Interviewer: The target is Endopeptidase La, with this sequence: MKAIQKELGEMEDGSNELDELQQKIEEVGMSKEAREKADAELKKLRMMSPMSAEATVVRNYIDWLVQVPWKKRSVYRKTYVKQKKYWKQITMAL

The starting design is an 87-residue minibinder: SNPTKEEVEAIVAEVKKEGGGLSKSEINSIILSILEKAYLSQKEVYQKAVEERGEIPDEELDKAVKRATEYLDAITAILKAVDEDDD

Co-folded model of the target and the binder:
């Protein structure tokens, strides 16, 4: 029995997957509210059976969140637009 | 508008309509299919906004995240109800 479980190795692979999801959550630049929700759902996911339907649903949710183009949101773009307006004003003054 | 509540109720109704006599595995597959369709449609909306405007308004992302969260909570509740054997 234990030799069969070791040969499958599925439970250890599930733990590595969750660490990769956590790293993605940190890298994509989520808003504060989204980051807090993703962290909460990942915490739930760590306590679930890896093959349960609930774990699959939560995993799909987090995967969707990390695929959102957070760095294209207007908050990131506002700083860039302000720099363009400043540059335009300087050019017009000449 | 309050599209998330109505969308959740539609998902629940679809599962119950097709869930009569279905196994947990079959119900799970139906739920995942609904989730994928719902998330893909939201992804298409903000991909189009990025292509046309170069950005997505913060409010639109917040709404999309709230909607996705509500789908998650609803599907989780459906799965628990199925496990508890409503019949």

How does it sit?

Designer: Its second and third helices lie against a largely helical surface, covering target V57, Y61 and W64, while the loop between them runs alongside target K72 to S74. All structures and binding effects here are computed predictions, not measurements. Each round substitutes binder residues in the reference, meaning the best design so far.

Interviewer: Which direction does binding move with E55H and I75N?

Designer: Loop residue E55 starts against target S74, and I75, in the third helix, against target V57. Predicted binding moves downward. Histidine keeps its contact, but asparagine hardly reaches the valine. Losing that hydrophobic contact is a plausible cause, though the substitutions aren't separated.

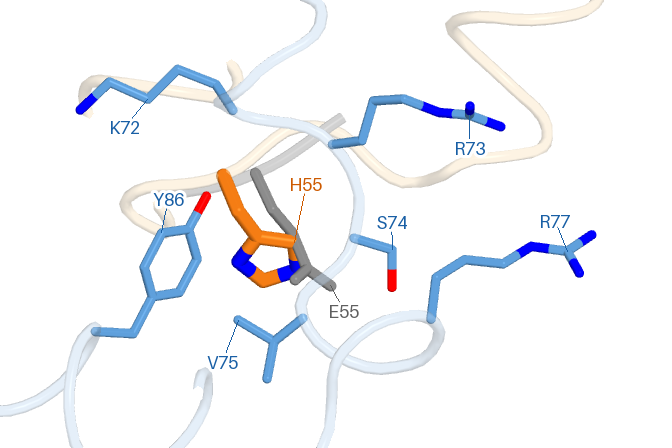
E55H near target R73, S74 and V75, with the old side chain gray, the new one orange and target residues blue. Each close-up shows one of several predicted models, with close polar atoms joined by dashes; the text goes by what most predictions agree on, which may be fewer bonds.

Interviewer: Does Y39L show enhanced affinity over the reference?

Designer: Y39, in the second helix, touches target Y61 and W64, with a backbone hydrogen bond to the latter. Predicted affinity is greatly enhanced, and this becomes the reference. Leucine keeps both interactions with target W64 and trades Y61 for N60, while binder V65 also reaches that tryptophan. A smaller hydrophobic side chain may let both helices settle around it.

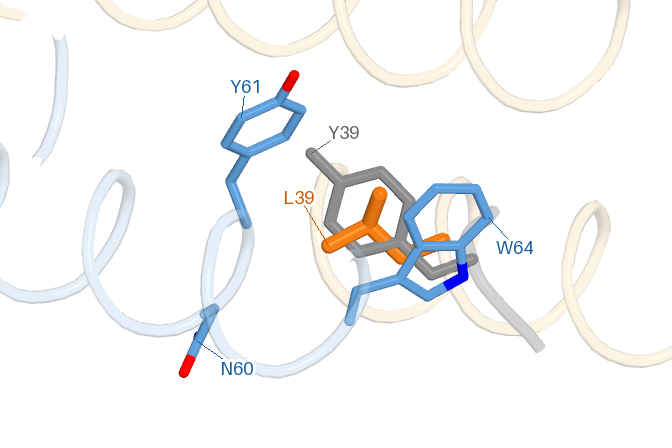
Y39L beside target N60, Y61 and W64.

Interviewer: Sort L39K into a bin: stronger binder, weaker binder or no change.

Designer: L39 rests against target N60 and W64. The prediction is a weaker binder. Lysine forms a salt bridge with target D63, but the backbone hydrogen bond goes, and binder L32, Y46 and L61 each lose a contact. The new pairings apparently don't repay the disturbed hydrophobic fit.

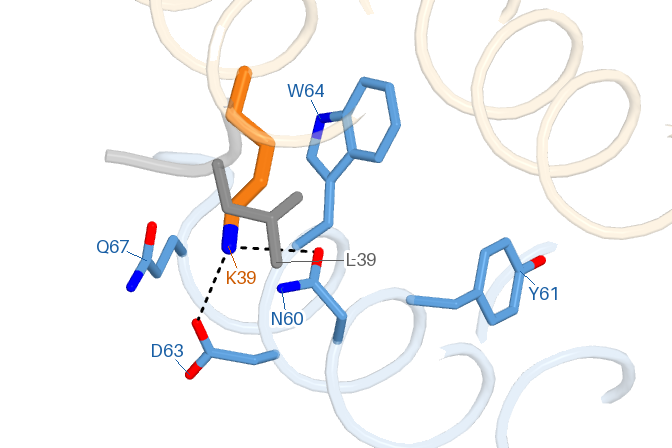
L39K among target N60, D63 and W64.

Interviewer: Where does binding go with L32I and K80R?

Designer: L32, in the second helix, touches target T56 and V57; K80, in the third, forms a salt bridge with target E54. Modelled binding goes upward, so both join the reference. Isoleucine additionally reaches target A53, and arginine lies against the glutamate while keeping the bridge. Either or both may tighten this end of the interface.

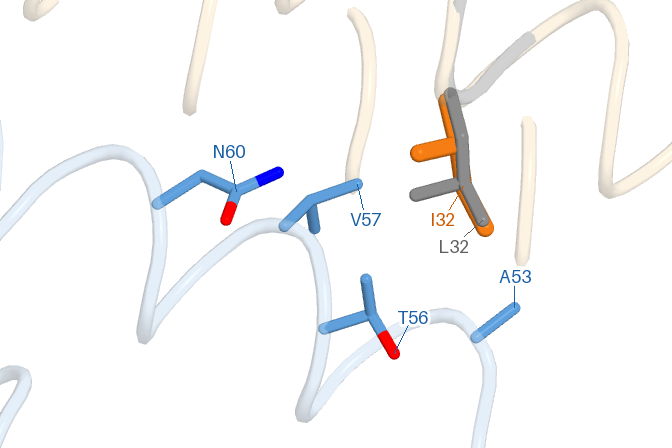
L32I beside target A53, T56 and V57.

Interviewer: Do E55Y and L72K enhance affinity?

Designer: E55 meets target S74, while L72, in the third helix, touches target E41, V57, V58 and Y61. No, predicted affinity is comparable, so the reference stays. Tyrosine shifts to target Y80. Lysine loses both valines but keeps target Y61 and forms a salt bridge with E41, perhaps offsetting the loss.

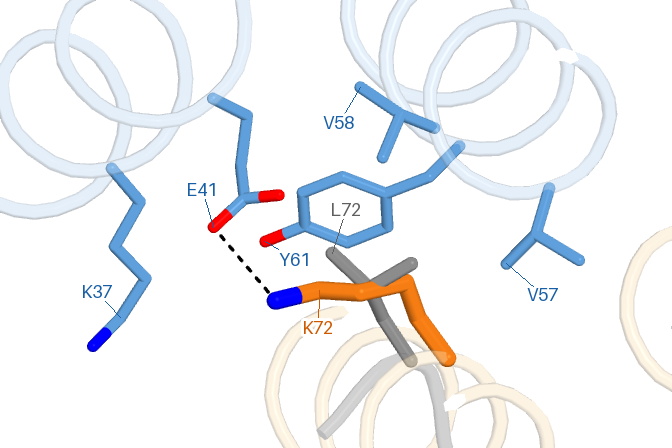
L72K among target E41, V57, V58 and Y61.

Interviewer: Is K43M stronger, weaker or unchanged?

Designer: K43, in the second helix, hydrogen-bonds to target Q67. The variant is predicted to be weaker. Methionine cannot make that bond and leans on target W64 instead. This position may prefer a polar side chain.

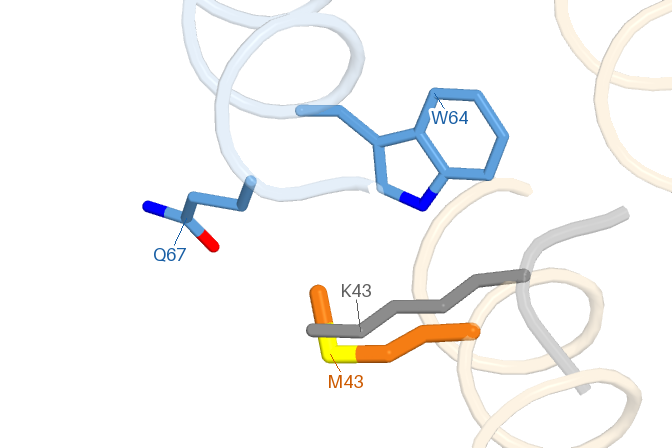
K43M beside target W64 and Q67.

Interviewer: Which way does binding move when N28E accompanies K43M?

Designer: N28, in the second helix, touches target A53, and K43 has its bond to target Q67. Computed binding moves downward. Glutamate keeps the alanine contact, and methionine again meets target W64. Since K43M alone fares similarly, it probably accounts for the decline.

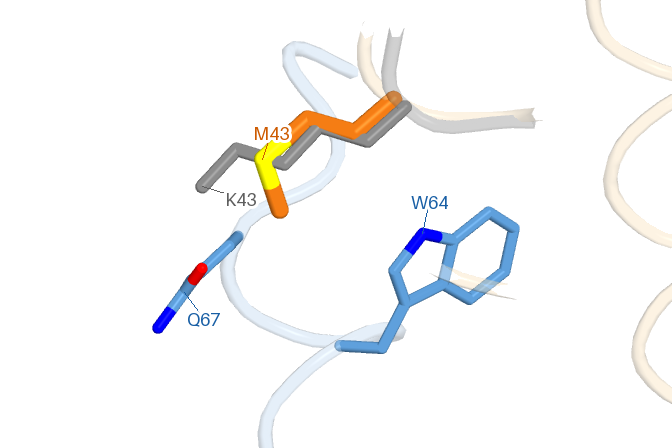
K43M, from the paired variant, with target W64 and Q67.

Interviewer: Is affinity enhanced by A13E with T76I?

Designer: A13, in the first helix, has no lasting contact with the target; T76, in the third, touches target E54. No, expected affinity is comparable, and neither is kept. Position 13 stays out of contact, and isoleucine meets the same glutamate, a charged partner that probably offers little reward for added hydrophobicity.

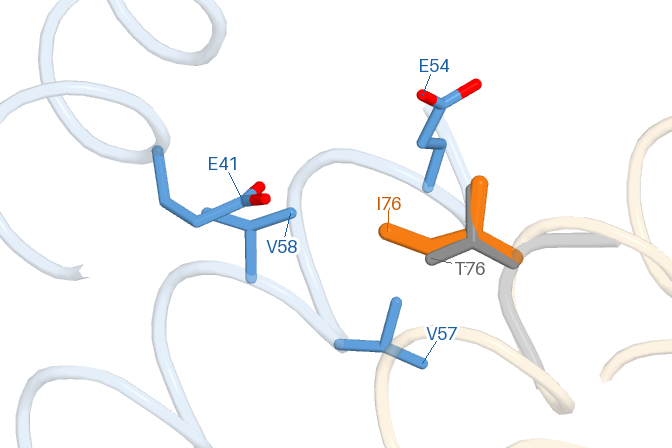
T76I near target E54, V57 and V58.

Interviewer: Which bin takes L39F with L79E?

Designer: L39 touches target N60 and W64, and L79, in the third helix, covers target A53, E54 and V57. A much weaker binder, by prediction. Phenylalanine adds target Y61, recalling the original tyrosine. Glutamate loses target V57 and puts a negative charge beside E54, and binder E36 and D58 lose polar interactions. Aromatic bulk, charge repulsion or both could be responsible.

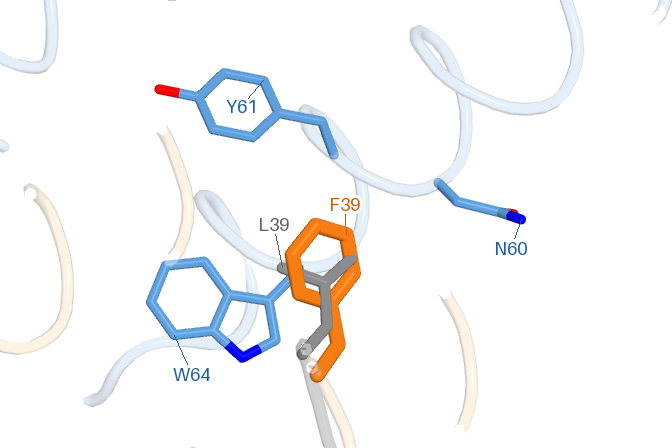
L39F beside target N60, Y61 and W64.

Interviewer: Which direction does binding take with K43Q and V65I?

Designer: K43 bonds to target Q67, while V65, in the third helix, nestles among target W64, L65 and W70. Predicted binding stays flat, so neither is kept. Isoleucine holds the same partners, and glutamine only grazes target W64. The lost bond may be dispensable if position 43 stays polar, or isoleucine may compensate.

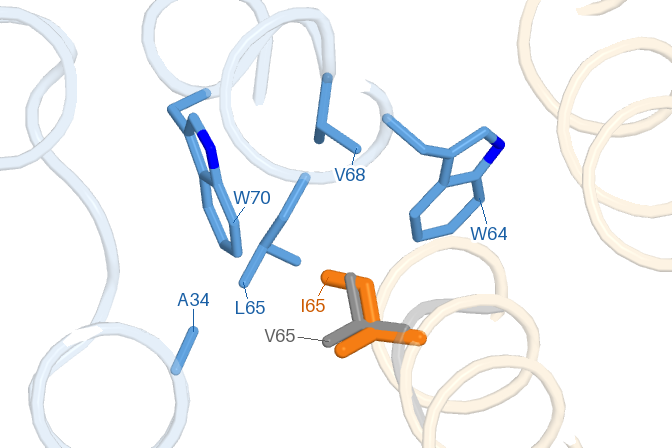
V65I among target W64, L65 and W70.

Interviewer: Do L35M and L39K improve on the reference?

Designer: L35, in the second helix, touches target V57, and L39 touches target N60 and W64. No, predicted affinity is greatly diminished. Methionine extends to target N60 and Y61, and lysine bonds with target N60 and D63. However, the backbone hydrogen bond disappears, and binder N28 and I32 lose contacts. Lysine is already unfavorable alone, and methionine may compound the disturbance.

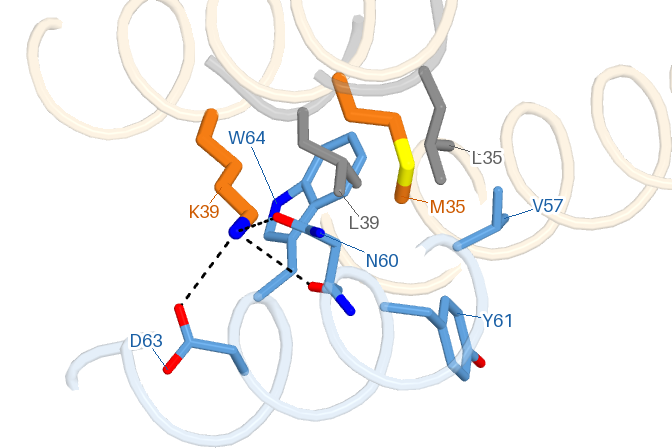
L39K and L35M with target V57, N60, Y61, D63 and W64.

Interviewer: How would you sort I56Q?

Designer: Loop residue I56 lies against target R73, and its backbone hydrogen-bonds to the backbones of target K72 and S74. A much weaker binder is predicted. The variant cannot be placed reliably, so its contacts are unknown. Isoleucine's branched, hydrophobic side chain may hold the loop in shape for that backbone pairing.

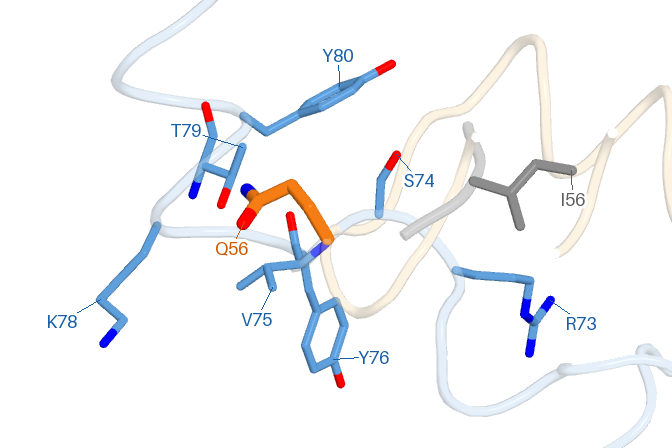
I56Q, with the variant laid onto the earlier design's pose, near target R73, S74 and V75.

Interviewer: Where does binding move with N28E alone?

Designer: N28 touches target A53. Modelled binding stays flat, and the reference holds. Glutamate makes the same contact, suggesting that a charge is tolerated here and supporting K43M as the liability in their earlier pairing.

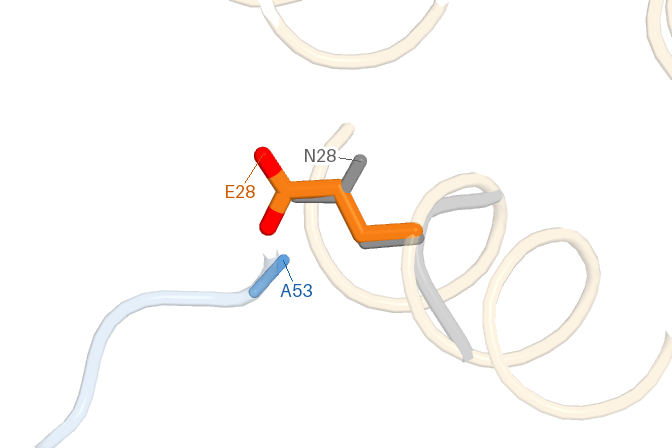
N28E beside target A53.

Interviewer: Does V50I show enhanced affinity?

Designer: V50, in the second helix, meets target P69 and K72. No, computed affinity is comparable, so valine stays. Isoleucine touches only the proline, and binder K43 loses its bond to target Q67. Neither lost interaction seems essential, so that bond alone is unlikely to explain K43M.

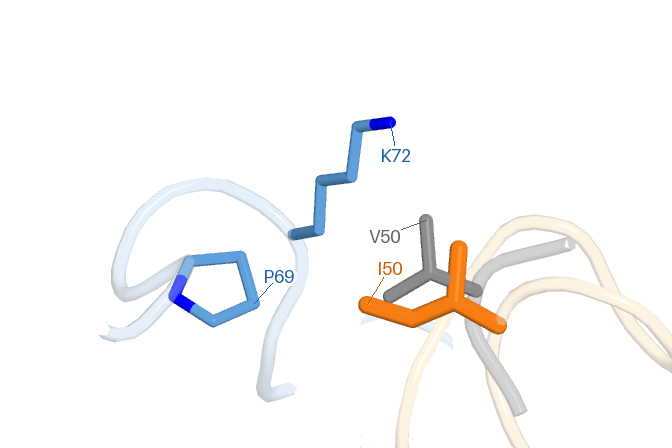
V50I beside target P69 and K72.

Interviewer: Stronger, weaker or no change for K43L with L72A?

Designer: K43 bonds to target Q67, and L72 spans target E41, V57, V58 and Y61. Much weaker, in the prediction. Leucine touches the glutamine without bonding, and alanine retains only target Y61. Alanine probably leaves a hollow, though another hydrophobic residue at position 43 may share the blame.

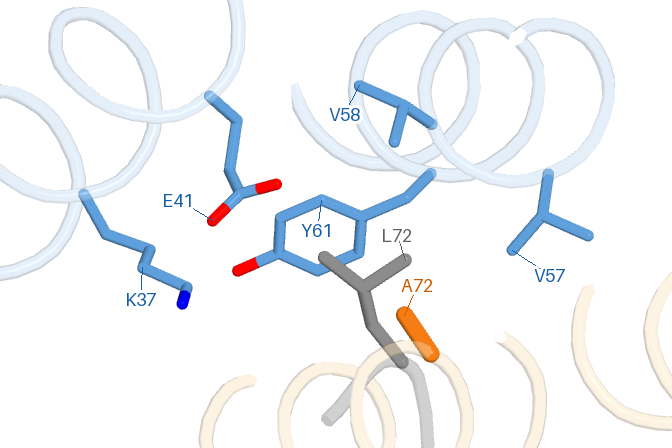
L72A among target E41, V57, V58 and Y61.

Interviewer: Which way does binding go with L39Q and D58E?

Designer: L39 sits against target N60 and W64, and D58, in the third helix, rests on target R73 and forms a salt bridge with it. Predicted binding goes sharply downward. Glutamate keeps just the bridge. Glutamine still touches target W64 but bonds to the backbone of N60 instead, while binder I32 and E36 lose contacts. As with lysine, polarity at position 39 may unsettle the helix, although D58E could contribute.

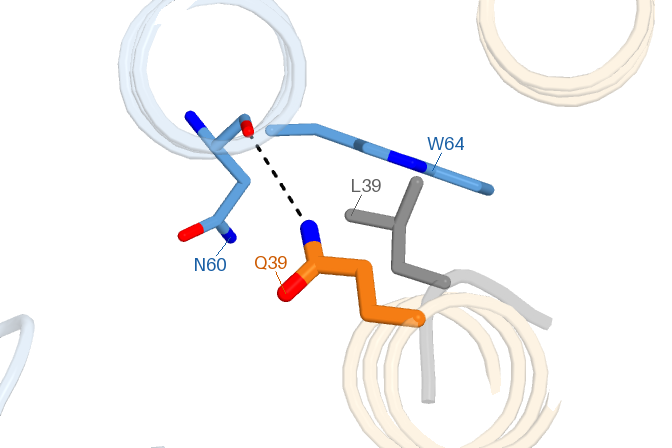
L39Q, with the old binder laid onto the new pose, beside target N60 and W64.

Interviewer: Is affinity enhanced with E36R?

Designer: E36, in the second helix, hydrogen-bonds to target N60. No, expected affinity is comparable, and the reference stands. Arginine also bonds to that asparagine and lies against it. A neutral amide can both donate and accept hydrogen bonds, which may explain why either charge serves.

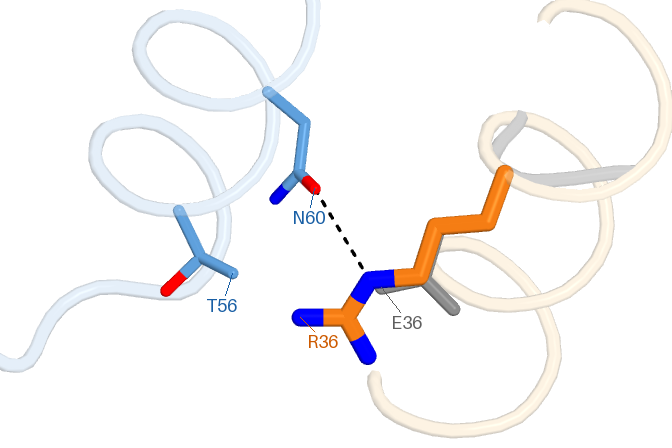
E36R near target T56 and N60.

Interviewer: Which design comes out best overall?

Designer: The one carrying Y39L, L32I and K80R, predicted to bind far better than the start, with a confidently modelled interface: SNPTKEEVEAIVAEVKKEGGGLSKSEINSIIISILEKALLSQKEVYQKAVEERGEIPDEELDKAVKRATEYLDAITAILRAVDEDDD

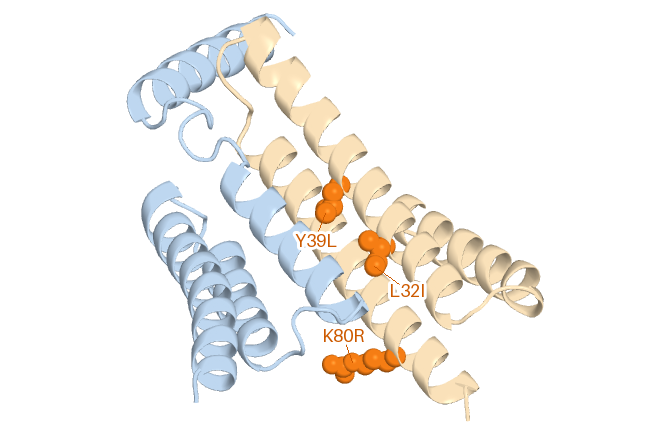
The whole final complex, with the target pale blue, the binder pale orange and the side chains changed by L32I, Y39L and K80R as orange spheres.

Interviewer: What does this target want from a binder?

Designer: The predictions favor a hydrophobic face over target V57, Y61 and W64. The clearest preference is leucine at binder position 39, where tyrosine and lysine do worse, as do paired variants carrying phenylalanine or glutamine. Binder I32, L35, L72, I75 and L79 surround target V57, while binder Y46, L61 and V65 extend the cover from target W64 to W70. In the loop, the predictions favor keeping binder I56 and its backbone pairing.

Around that face, they favor a polar residue at binder position 43, and R80 opposite target E54, though its benefit is seen only together with I32. Binder positions 28, 36, 50 and 76 tolerate the alternatives tried. On the less certain evidence of paired substitutions, avoid shrinking position 72 to alanine or making 75 or 79 polar. Above all, the predictions favor preserving the hydrophobic fit, since trading it for a new salt bridge at best breaks even.